Target, a bacterial lyase: MVDTDGRPWATLFGSNMIATVDPNTMILRQIETPNTDSRIRRIVVTSDGAVWYVDYQQGALGRYDPTTGDVSEWPAPSAAGSRPYGMAVDDRDRVWFVETGPSPNLFVGFDTVSETFVAQSAIPSGGGSVRHMVYHQATQSVWFGTDSNMLGRASLP

Starting minibinder: SPGQKLYIEIIDLVKTKVNKLTYDEFIKEVKEIADSFEEDFEDEEDYEDQYEEVLEFAIFFWNRR

Here is the predicted structure of the unmutated complex.
């Protein structure tokens, strides 16, 4: 994932850390999230440069502000059972993710401006494990694959 | 962490070889480096996710060369 300043951001899987590389110096920098038991999955970047991540283990959505170093976290709607994974951001700075713990999987929206969860819906096919998502601006929708090799689509409100 | 060490090796590959390799050669070296870390991850799923993300990082730097 690349931020608005052209810096790539990454997850250090199996850990509570995210990382970035300064493309001019090629120096890797690690950022540790607050809970050592966290296991970070996908990340997205909003237009203000904030880095958003999902914590698979703790069932939370996090925000890291690279200008201040501040971290904020919100419990996901299914809490410890959430196992959030697939993640995307739209052109209105809404973060979308799938909770892979519930069956069917839940498609969740978070408005980063109001800092509130604004949508929850079951994936109609029962889901499986949605681990990748992509936002398609022209259709205002999120596209995702399922474990059954099906392509799903969610139109965004 | 094994992810950190893997990224450091990919960064070194970019700094020393990205302008000397074809795309296919570069991707092959990225895969070979990532393969060498597989057993360092506690969980195969973590390794697979890290590999996908490392590949995206490598392609990002390929495109900047």
């Amino acid at each position: 994932m690349v931020d608005t300043d052209g810096r790539p951001w990454a997850t250090l899987f199996g850990s509570n850390m995210i990382a970035t590389v300064d493309p001019n110096t090629m120096i890797l920098r690690q950022i540790e999230t607050p809970n050592t038991d966290s296991r970070i999955r996908r990340i997205v970047v909003t237009s203000d440069g904030a880095v958003w991540y999902v914590d698979y283990q703790q069932g939370a959505l996090g925000r890291y502000d690279p200008t201040t170093g501040d971290v904020s976290e919100w419990p996901a709607p299914s809490a410890a059972g959430s196992r959030p994974y697939g993640m995307a951001v739209d052109d209105r700075d809404r973060v979308w993710f799938v909770e892979t713990g519930p069956s069917p999987n839940l498609f969740v929206g978070f408005d980063t401006v109001s800092e509130t969860f604004v949508a929850q819906s079951a994936i109609p096919s029962g889901g499986g494990s949605v681990r990748h998502m992509v936002y398609h601006q022209a259709t205002q929708s999120v596209w995702f694959g399922t474990d059954s090799n099906m392509l799903g689509r969610a139109s965004l409100p | 962490s094994p992810g950190q060490k893997l990224y450091i090796e990919i960064i070194d590959l970019v700094k020393t070889k990205v302008n000397k390799l074809t795309y296919d050669e570069f991707i092959k070296e990225v895969k070979e480096i990532a393969d060498s870390f597989e057993e360092d991850f506690e969980d195969e799923e973590d390794y697979e996710d890290q590999y996908e993300e490392v590949l995206e990082f490598a392609i990002f730097f390929w495109n900047r060369r």

All structures and outcomes below were predicted by computation and judged at the binding interface; none was measured.

## Candidate 1

Predicted binding after the binder replacements Gln4Tyr, Ile11Trp and Asp49Ile deteriorated sharply. Asp49, in the binder's third helix, had formed a salt bridge with target Arg42 and a hydrogen bond with target Tyr85, which isoleucine could not supply. In the first helix, Tyr4 reached target Leu12, but Trp11 lost target Leu28. The lost polar pairing was a plausible cause, though not isolated. The starting design remained the running best.

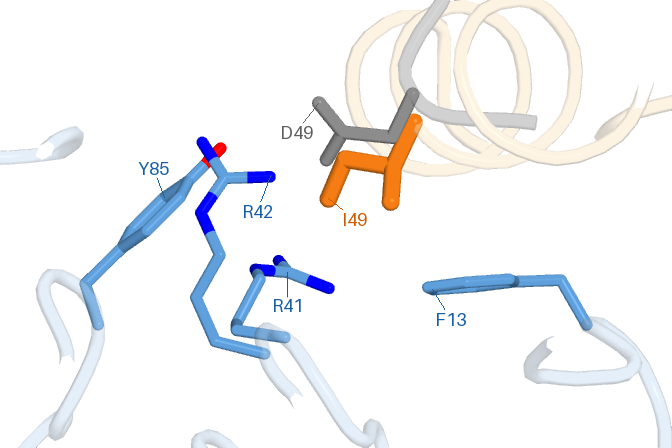
Asp49Ile with target Phe13, Arg41, Arg42 and Tyr85, showing the old side chain in gray, the new in orange and the target's residues in blue. Here and below, any dashes link polar atoms that lie close in one sampled model; the text goes by what most predictions agree on, which may be fewer bonds.

## Candidate 2

The Arg64Leu variant's predicted affinity stayed about level with the running best. Arg64, near the binder's C terminus, had rested against target Pro23, which leucine only grazed. Binder Asp49 also lost its salt bridge, and the contacts did not explain why these losses cost so little. The replacement was not kept.

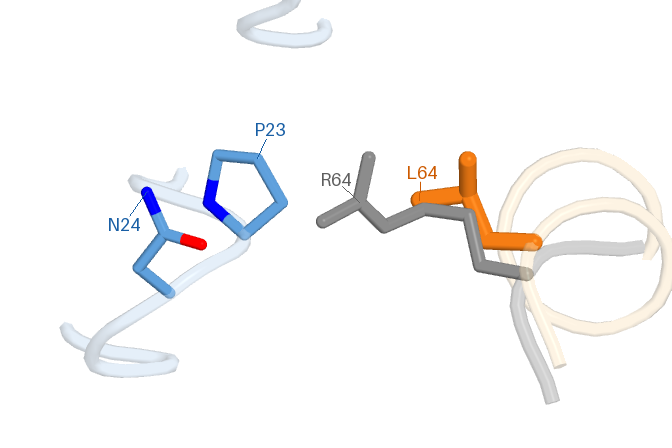
Arg64Leu with target Pro23 and Asn24.

## Candidate 3

Glu9Ala, Glu45Ile and Phe60Thr made modelled binding weaker and were dropped. Position 9 lay outside the interface, and Ile45 exchanged a salt bridge with target Arg131 for packing against it. Phe60 had covered target Val2 and Pro8, a nonpolar patch that the small, polar threonine probably left exposed.

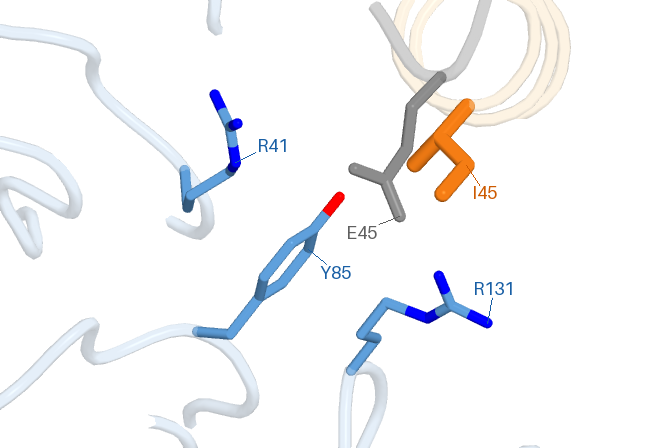
Glu45Ile with target Arg41, Tyr85 and Arg131.

## Candidate 4

Computed binding after Ile8Val, Asp49Phe, Glu52Lys and Phe60Val deteriorated greatly. Phe49 lay against target Arg42 without pairing with its charge, Lys52 lost the hydrogen bond to target His132, and Val60 held target Pro8 but not Val2. Binder Asp46 also lost its salt bridge to target Arg41. Removing acids from beside this basic patch probably hurt, and the set was discarded.

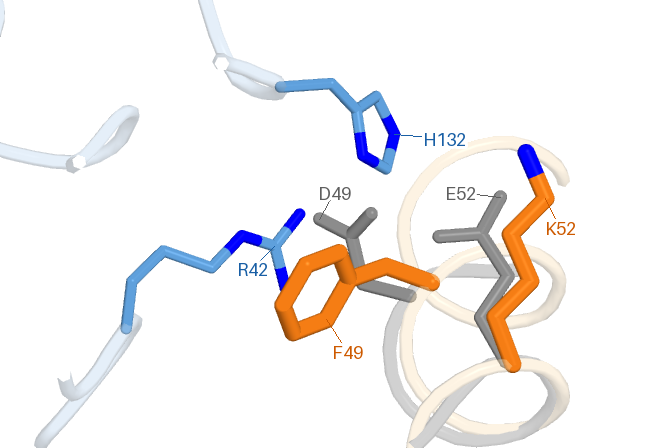
Asp49Phe and Glu52Lys with target Arg42 and His132, the old binder superimposed on the new pose.

## Candidate 5

The Ile11Val variant's predicted affinity rose above the running best. In the first helix, Ile11 had touched target Val21, Met26 and Leu28, whereas valine kept only Val21. However, binder Gln4 now reached target Leu12, and binder Tyr7 reached target Ala19, suggesting that the smaller side chain let the helix settle differently. This variant became the running best.

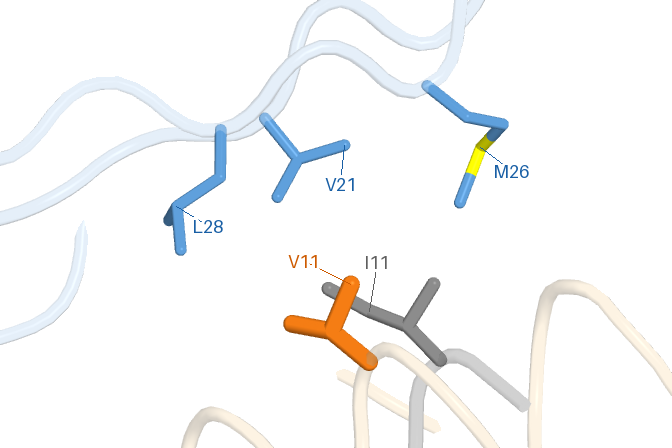
Ile11Val with target Val21, Met26 and Leu28.

## Candidate 6

Gln4Ser made predicted binding weaker and was set aside. Serine preserved the hydrogen bond to target Gln30 but no longer reached Leu12. Binder Val11 and Phe61 also lost target Val21, and new contacts along the first helix apparently did not compensate in this sequence.

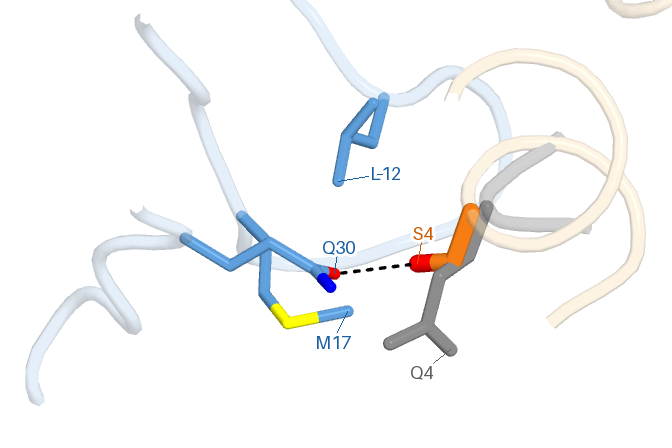
Gln4Ser with target Leu12, Met17 and Gln30.

## Candidate 7

Modelled binding after Tyr7Glu, Asp46Gln and Phe57Tyr deteriorated severely. The binder could not be placed reliably, so the new contacts were unknown. Tyr7 had lain on target Ala10, Leu12, Ala19 and Leu28, a surface likely to disfavor a charge. The set also neutralized the partner of target Arg41 and added a hydroxyl to the ring that had faced target Pro8 and Val21. None was retained.

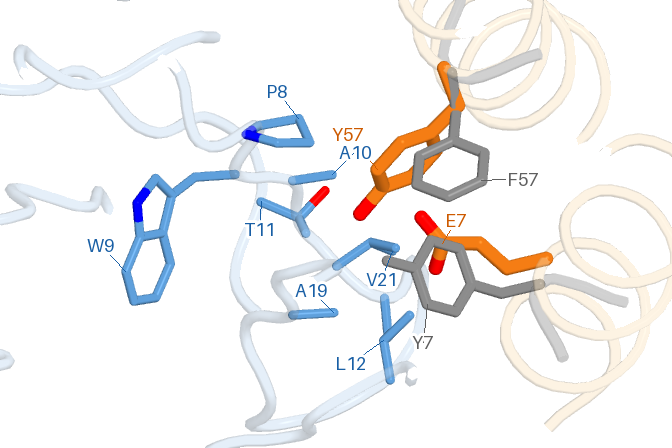
Tyr7Glu and Phe57Tyr with target residues including Pro8, Ala10, Leu12, Ala19 and Val21.

## Candidate 8

The Phe61Tyr variant's computed affinity sank far below the running best. Phe61, in the third helix, had nestled among target Pro8, Val21, Pro23 and Met26. Tyrosine lost Val21, and binder Glu53 lost its hydrogen bond to the backbone of target Thr11. The added hydroxyl probably fitted this nonpolar site poorly, and phenylalanine stayed.

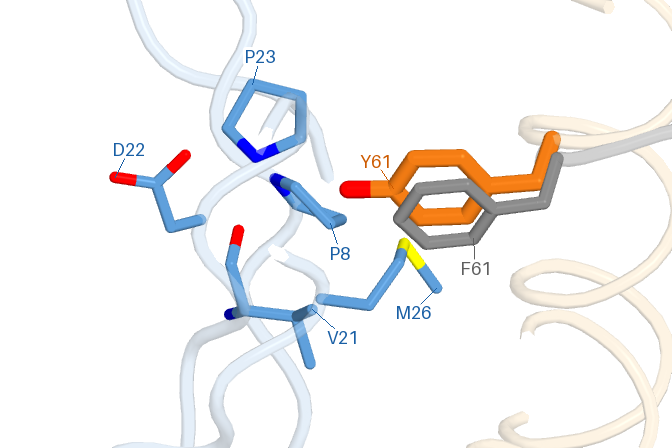
Phe61Tyr with target Pro8, Val21, Asp22, Pro23 and Met26.

## Candidate 9

Tyr7Val, Gln50Tyr, Glu53Thr and Arg64Pro made predicted binding much weaker and were rejected. Of tyrosine's partners, Val7 kept only target Leu12. Tyr50 added packing against target Thr11, while Thr53 gave up target Ala10, Phe13 and the Thr11 backbone for a hydrogen bond to Arg42. Pro64 left target Pro23 and may have frayed the helix end. No single cause could be separated.

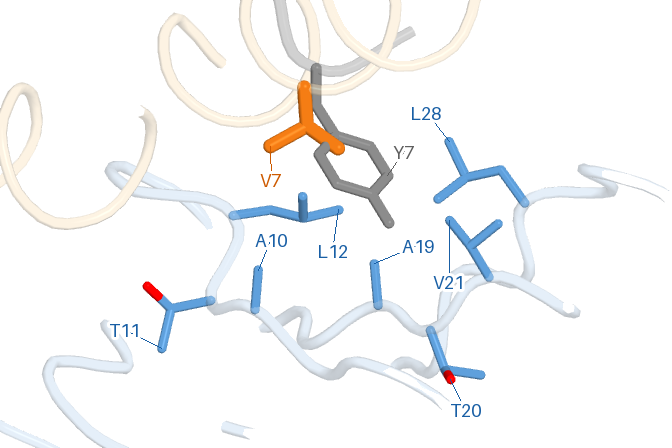
Tyr7Val with target residues including Ala10, Leu12, Ala19 and Leu28.

## Candidate 10

Expected binding after Gln50Tyr alone deteriorated markedly. Tyrosine retained glutamine's hydrogen bonds to the backbone of target Thr11 and Phe13 and added packing, so its own contacts did not explain the fall. The ring may have displaced the first helix, since binder Gln4 lost target Leu12 and binder Tyr7 lost target Ala19 and Leu28. Gln50 stayed.

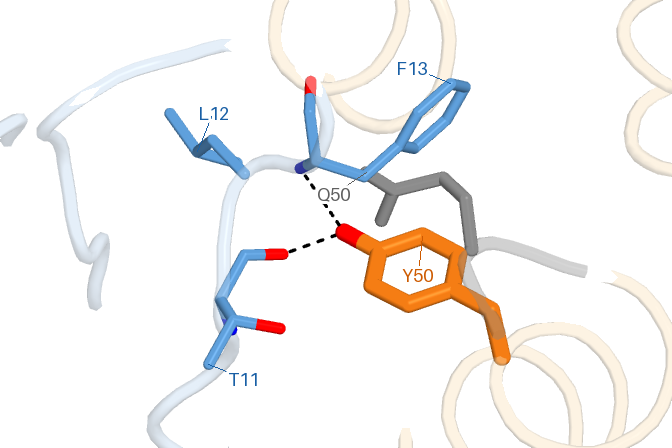
Gln50Tyr with target Thr11, Leu12 and Phe13.

## Candidate 11

With Gln4Ser, Tyr7Met, Glu45Ile and Phe57Leu, predicted affinity rose above the running best. Ser4 still hydrogen-bonded to target Gln30, Met7 lay on target Leu12 and Leu28, and Leu57 kept target Pro8 and Val21. Ile45 touched target Arg131 without the former salt bridge.

Methionine and leucine may have fitted the nonpolar surface more easily than rings, but the contacts showed no clear source of the gain. The whole set was carried forward, including Gln4Ser, which had been unfavorable alone.

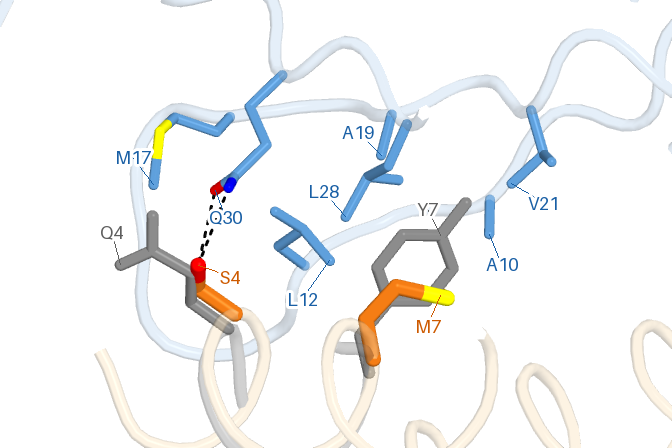
Tyr7Met and Gln4Ser with target residues including Ala10, Leu12, Leu28 and Gln30.

## Candidate 12

Gly3Lys made modelled binding far weaker and was not kept. Glycine, early in the first helix, had only brushed target Leu12 and Phe13. Lysine packed against both and hydrogen-bonded to the backbone of target Phe13 and Gly14. Yet binder Asp46 lost target Phe13 and binder Glu53 lost target Ala10, suggesting that the long side chain disturbed the seating of the third helix.

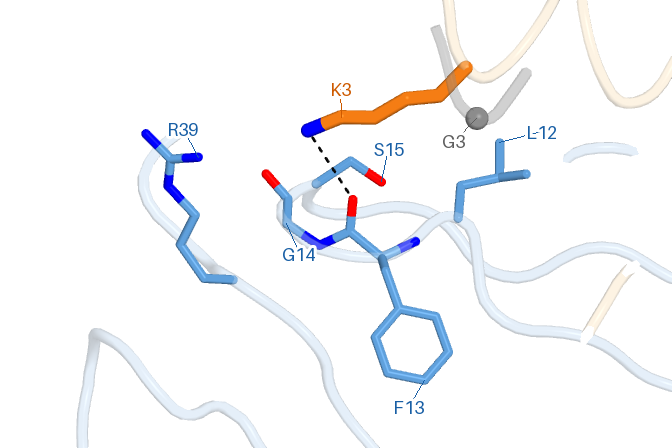
Gly3Lys with target Leu12, Phe13, Gly14, Ser15 and Arg39.

## Candidate 13

Predicted binding after Gly3Ala, Ile8Val and Asp49Glu improved. Ala3 placed a methyl group on target Leu12, while position 8 remained at the fringe. Glu49 preserved aspartate's salt bridge to target Arg42, hydrogen bond to Tyr85 and packing against Phe13 and Tyr85, although binder Gln50 lost its packing against that phenylalanine. The small nonpolar addition or the longer acid may have helped, but neither was tested alone. This became the running best.

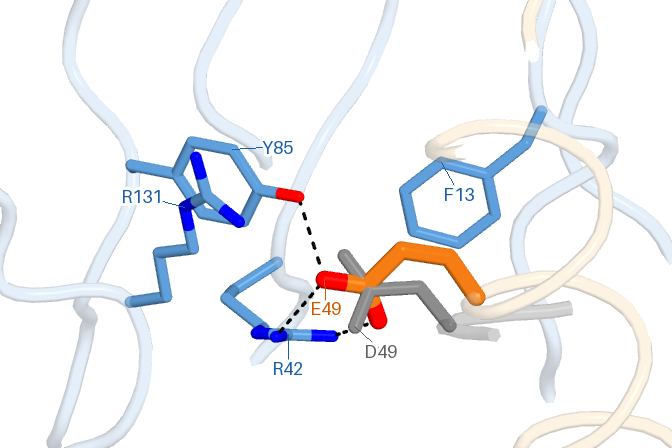
Asp49Glu with target Phe13, Arg42, Tyr85 and Arg131.

## Candidate 14

With Asp46Gln, Glu49Phe, Glu53Asp and Leu57Lys, computed affinity sank far below the running best, and no trustworthy arrangement of the complex emerged. The set removed the acids paired with target Arg41 and Arg42, shortened the one reaching target Thr11, and put a charge where leucine had covered target Pro8 and Val21. Any of these could have contributed, and all were dropped.

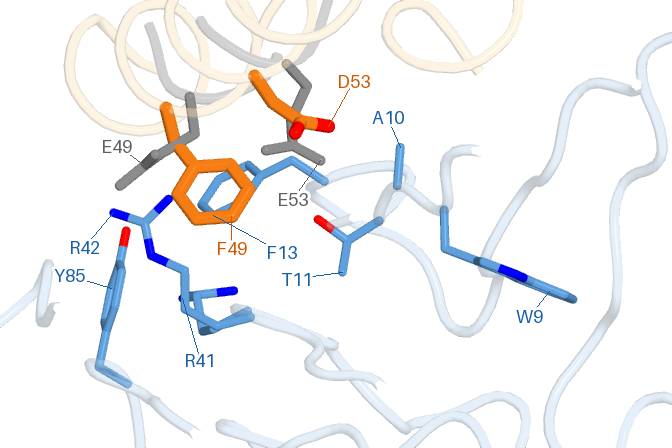
Glu49Phe and Glu53Asp with target residues including Thr11, Phe13, Arg41, Arg42 and Tyr85.

## Candidate 15

Val8Thr, Leu13Phe, Glu44Lys and Ile45Glu made predicted binding essentially no different and were not adopted. Binder positions 13 and 44 had no lasting target contact, and position 8 only skimmed the surface. Glu45 gained a salt bridge to target Arg131 and a hydrogen bond to Tyr85, perhaps offset by the cost of shedding water.

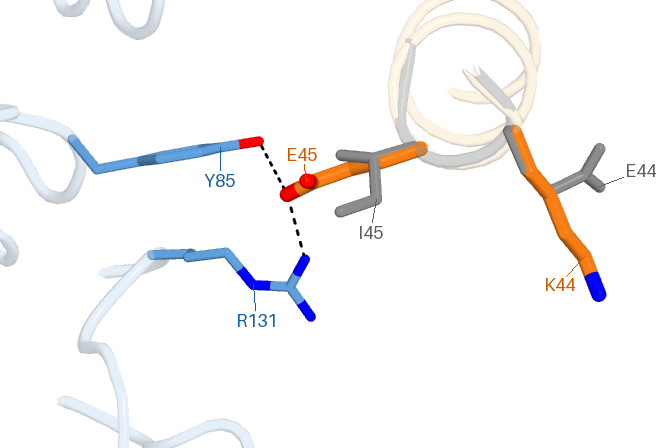
Ile45Glu and Glu44Lys with target Tyr85 and Arg131.

## Candidate 16

Modelled binding after Phe41Ile, Asp46Asn, Leu57Ala and Arg64Ile deteriorated steeply. Neutral Asn46 lost the salt bridge to target Arg41, and Ala57 no longer reached target Pro8 and Val21. These seemed likelier causes than the loss of a glancing contact at binder loop position 41 or the looser touch of Ile64 on target Pro23. The running best stood.

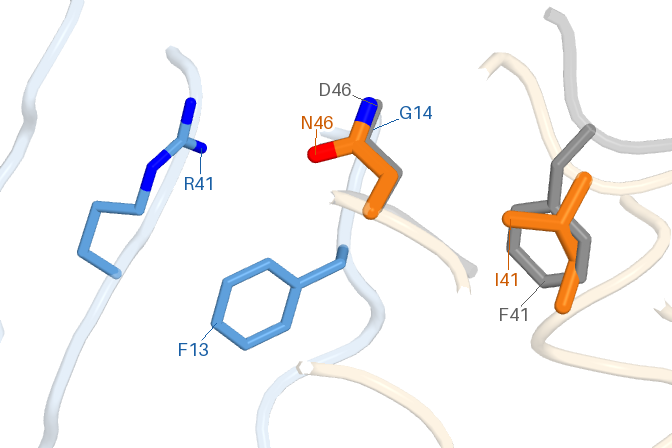
Asp46Asn and Phe41Ile with target Phe13, Gly14 and Arg41.

## Candidate 17

With Glu49Asp, Glu53Asp and Phe61Trp, predicted affinity sank below the running best. Both shortened acids kept their partners, and Trp61 added a hydrogen bond to the backbone of target Pro23. Despite other gains, binder Leu57 lost target Val21 and binder Arg64 lost target Pro23. The larger ring may have crowded its neighbors, but the cause was unresolved. The set was discarded.

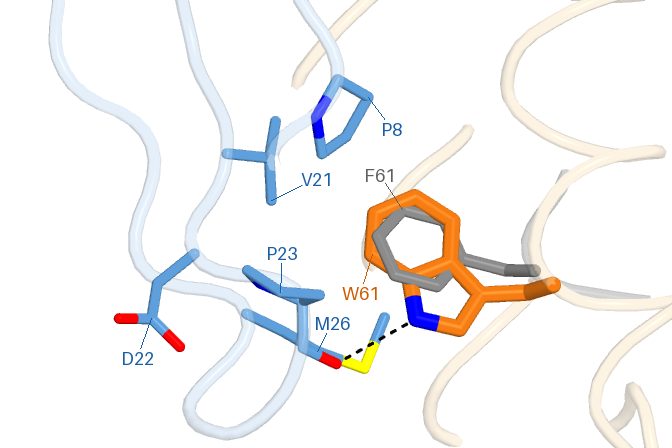
Phe61Trp with target Pro8, Val21, Asp22, Pro23 and Met26.

## Candidate 18

Val14Ile, Thr22Ser and Phe60Leu left computed binding about the same and were not carried forward. Ile14 still met target Met26, and binder loop position 22 stayed outside the interface. Leu60 covered target Val2 and Pro8 as phenylalanine had, suggesting that a ring was not essential there. Binder Glu53 lost its hydrogen bond to target Thr11 without an evident net cost.

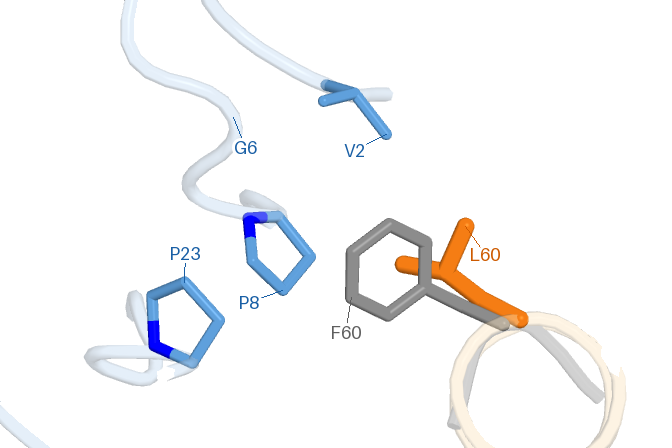
Phe60Leu with target Val2, Gly6, Pro8 and Pro23.

## Candidate 19

Predicted binding after Lys15Arg remained comparable. Both side chains leaned from the first helix onto target Met26, probably through their similar aliphatic stems. Lysine was retained.

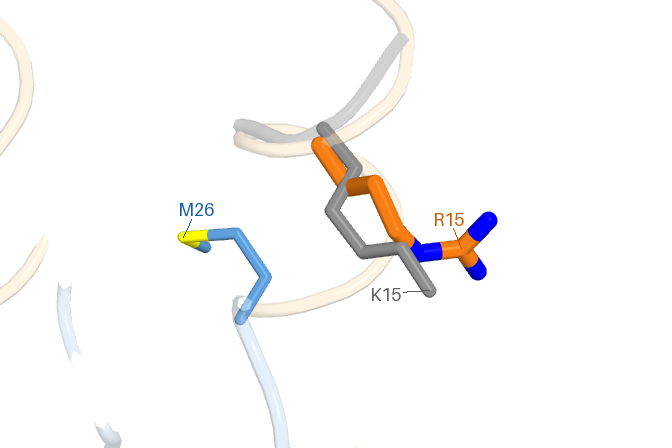
Lys15Arg with target Met26.

## What the predictions favored

The best design overall was candidate 13: SPASKLMVEIVDLVKTKVNKLTYDEFIKEVKEIADSFEEDFEDEIDYEEQYEEVLELAIFFWNRR

It carried Gly3Ala, Gln4Ser, Tyr7Met, Ile8Val, Ile11Val, Glu45Ile, Asp49Glu and Phe57Leu. Its interface was modelled with confidence, and its predicted binding was far stronger than that of the starting design.

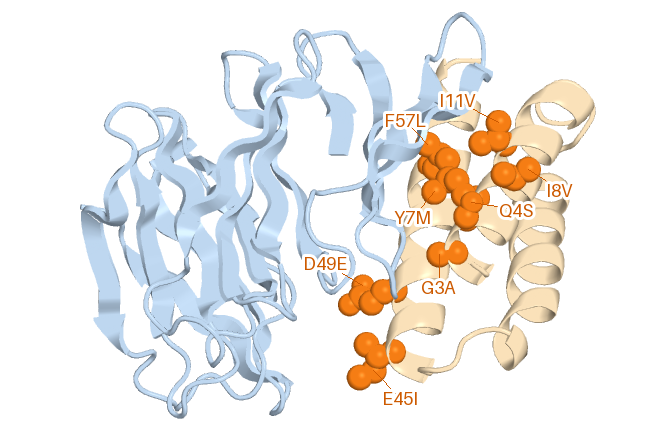
The final complex, with the target in pale blue, the binder in pale orange and side chains that differ from the start as orange spheres.

Along the binder's first helix, the predictions favored modest nonpolar side chains: alanine at 3 against target Leu12, methionine at 7 against target Leu12 and Leu28, and valine at 11. Binder Val14 and Lys15 covered target Met26, and a polar side chain at 4 hydrogen-bonded to target Gln30.

In the third helix, they favored acids at 46 and 49 opposite target Arg41 and Arg42, with binder Gln50 and Glu53 bonding to the target backbone around Thr11. Farther along, the patch formed by target Val2, Pro8, Val21, Pro23 and Met26 suited leucine at 57, phenylalanine or leucine at 60, and phenylalanine at 61.

The clearest things to avoid, each tested alone, were lysine at 3 and tyrosine at 50 or 61. Combined replacements also argued, less directly, against removing the acids at 46 and 49, placing charges at 7 or 57, and using small side chains at 57 or 60. Overall, the predictions favored side chains that let both helices sit on the target together over those that merely added contacts of their own.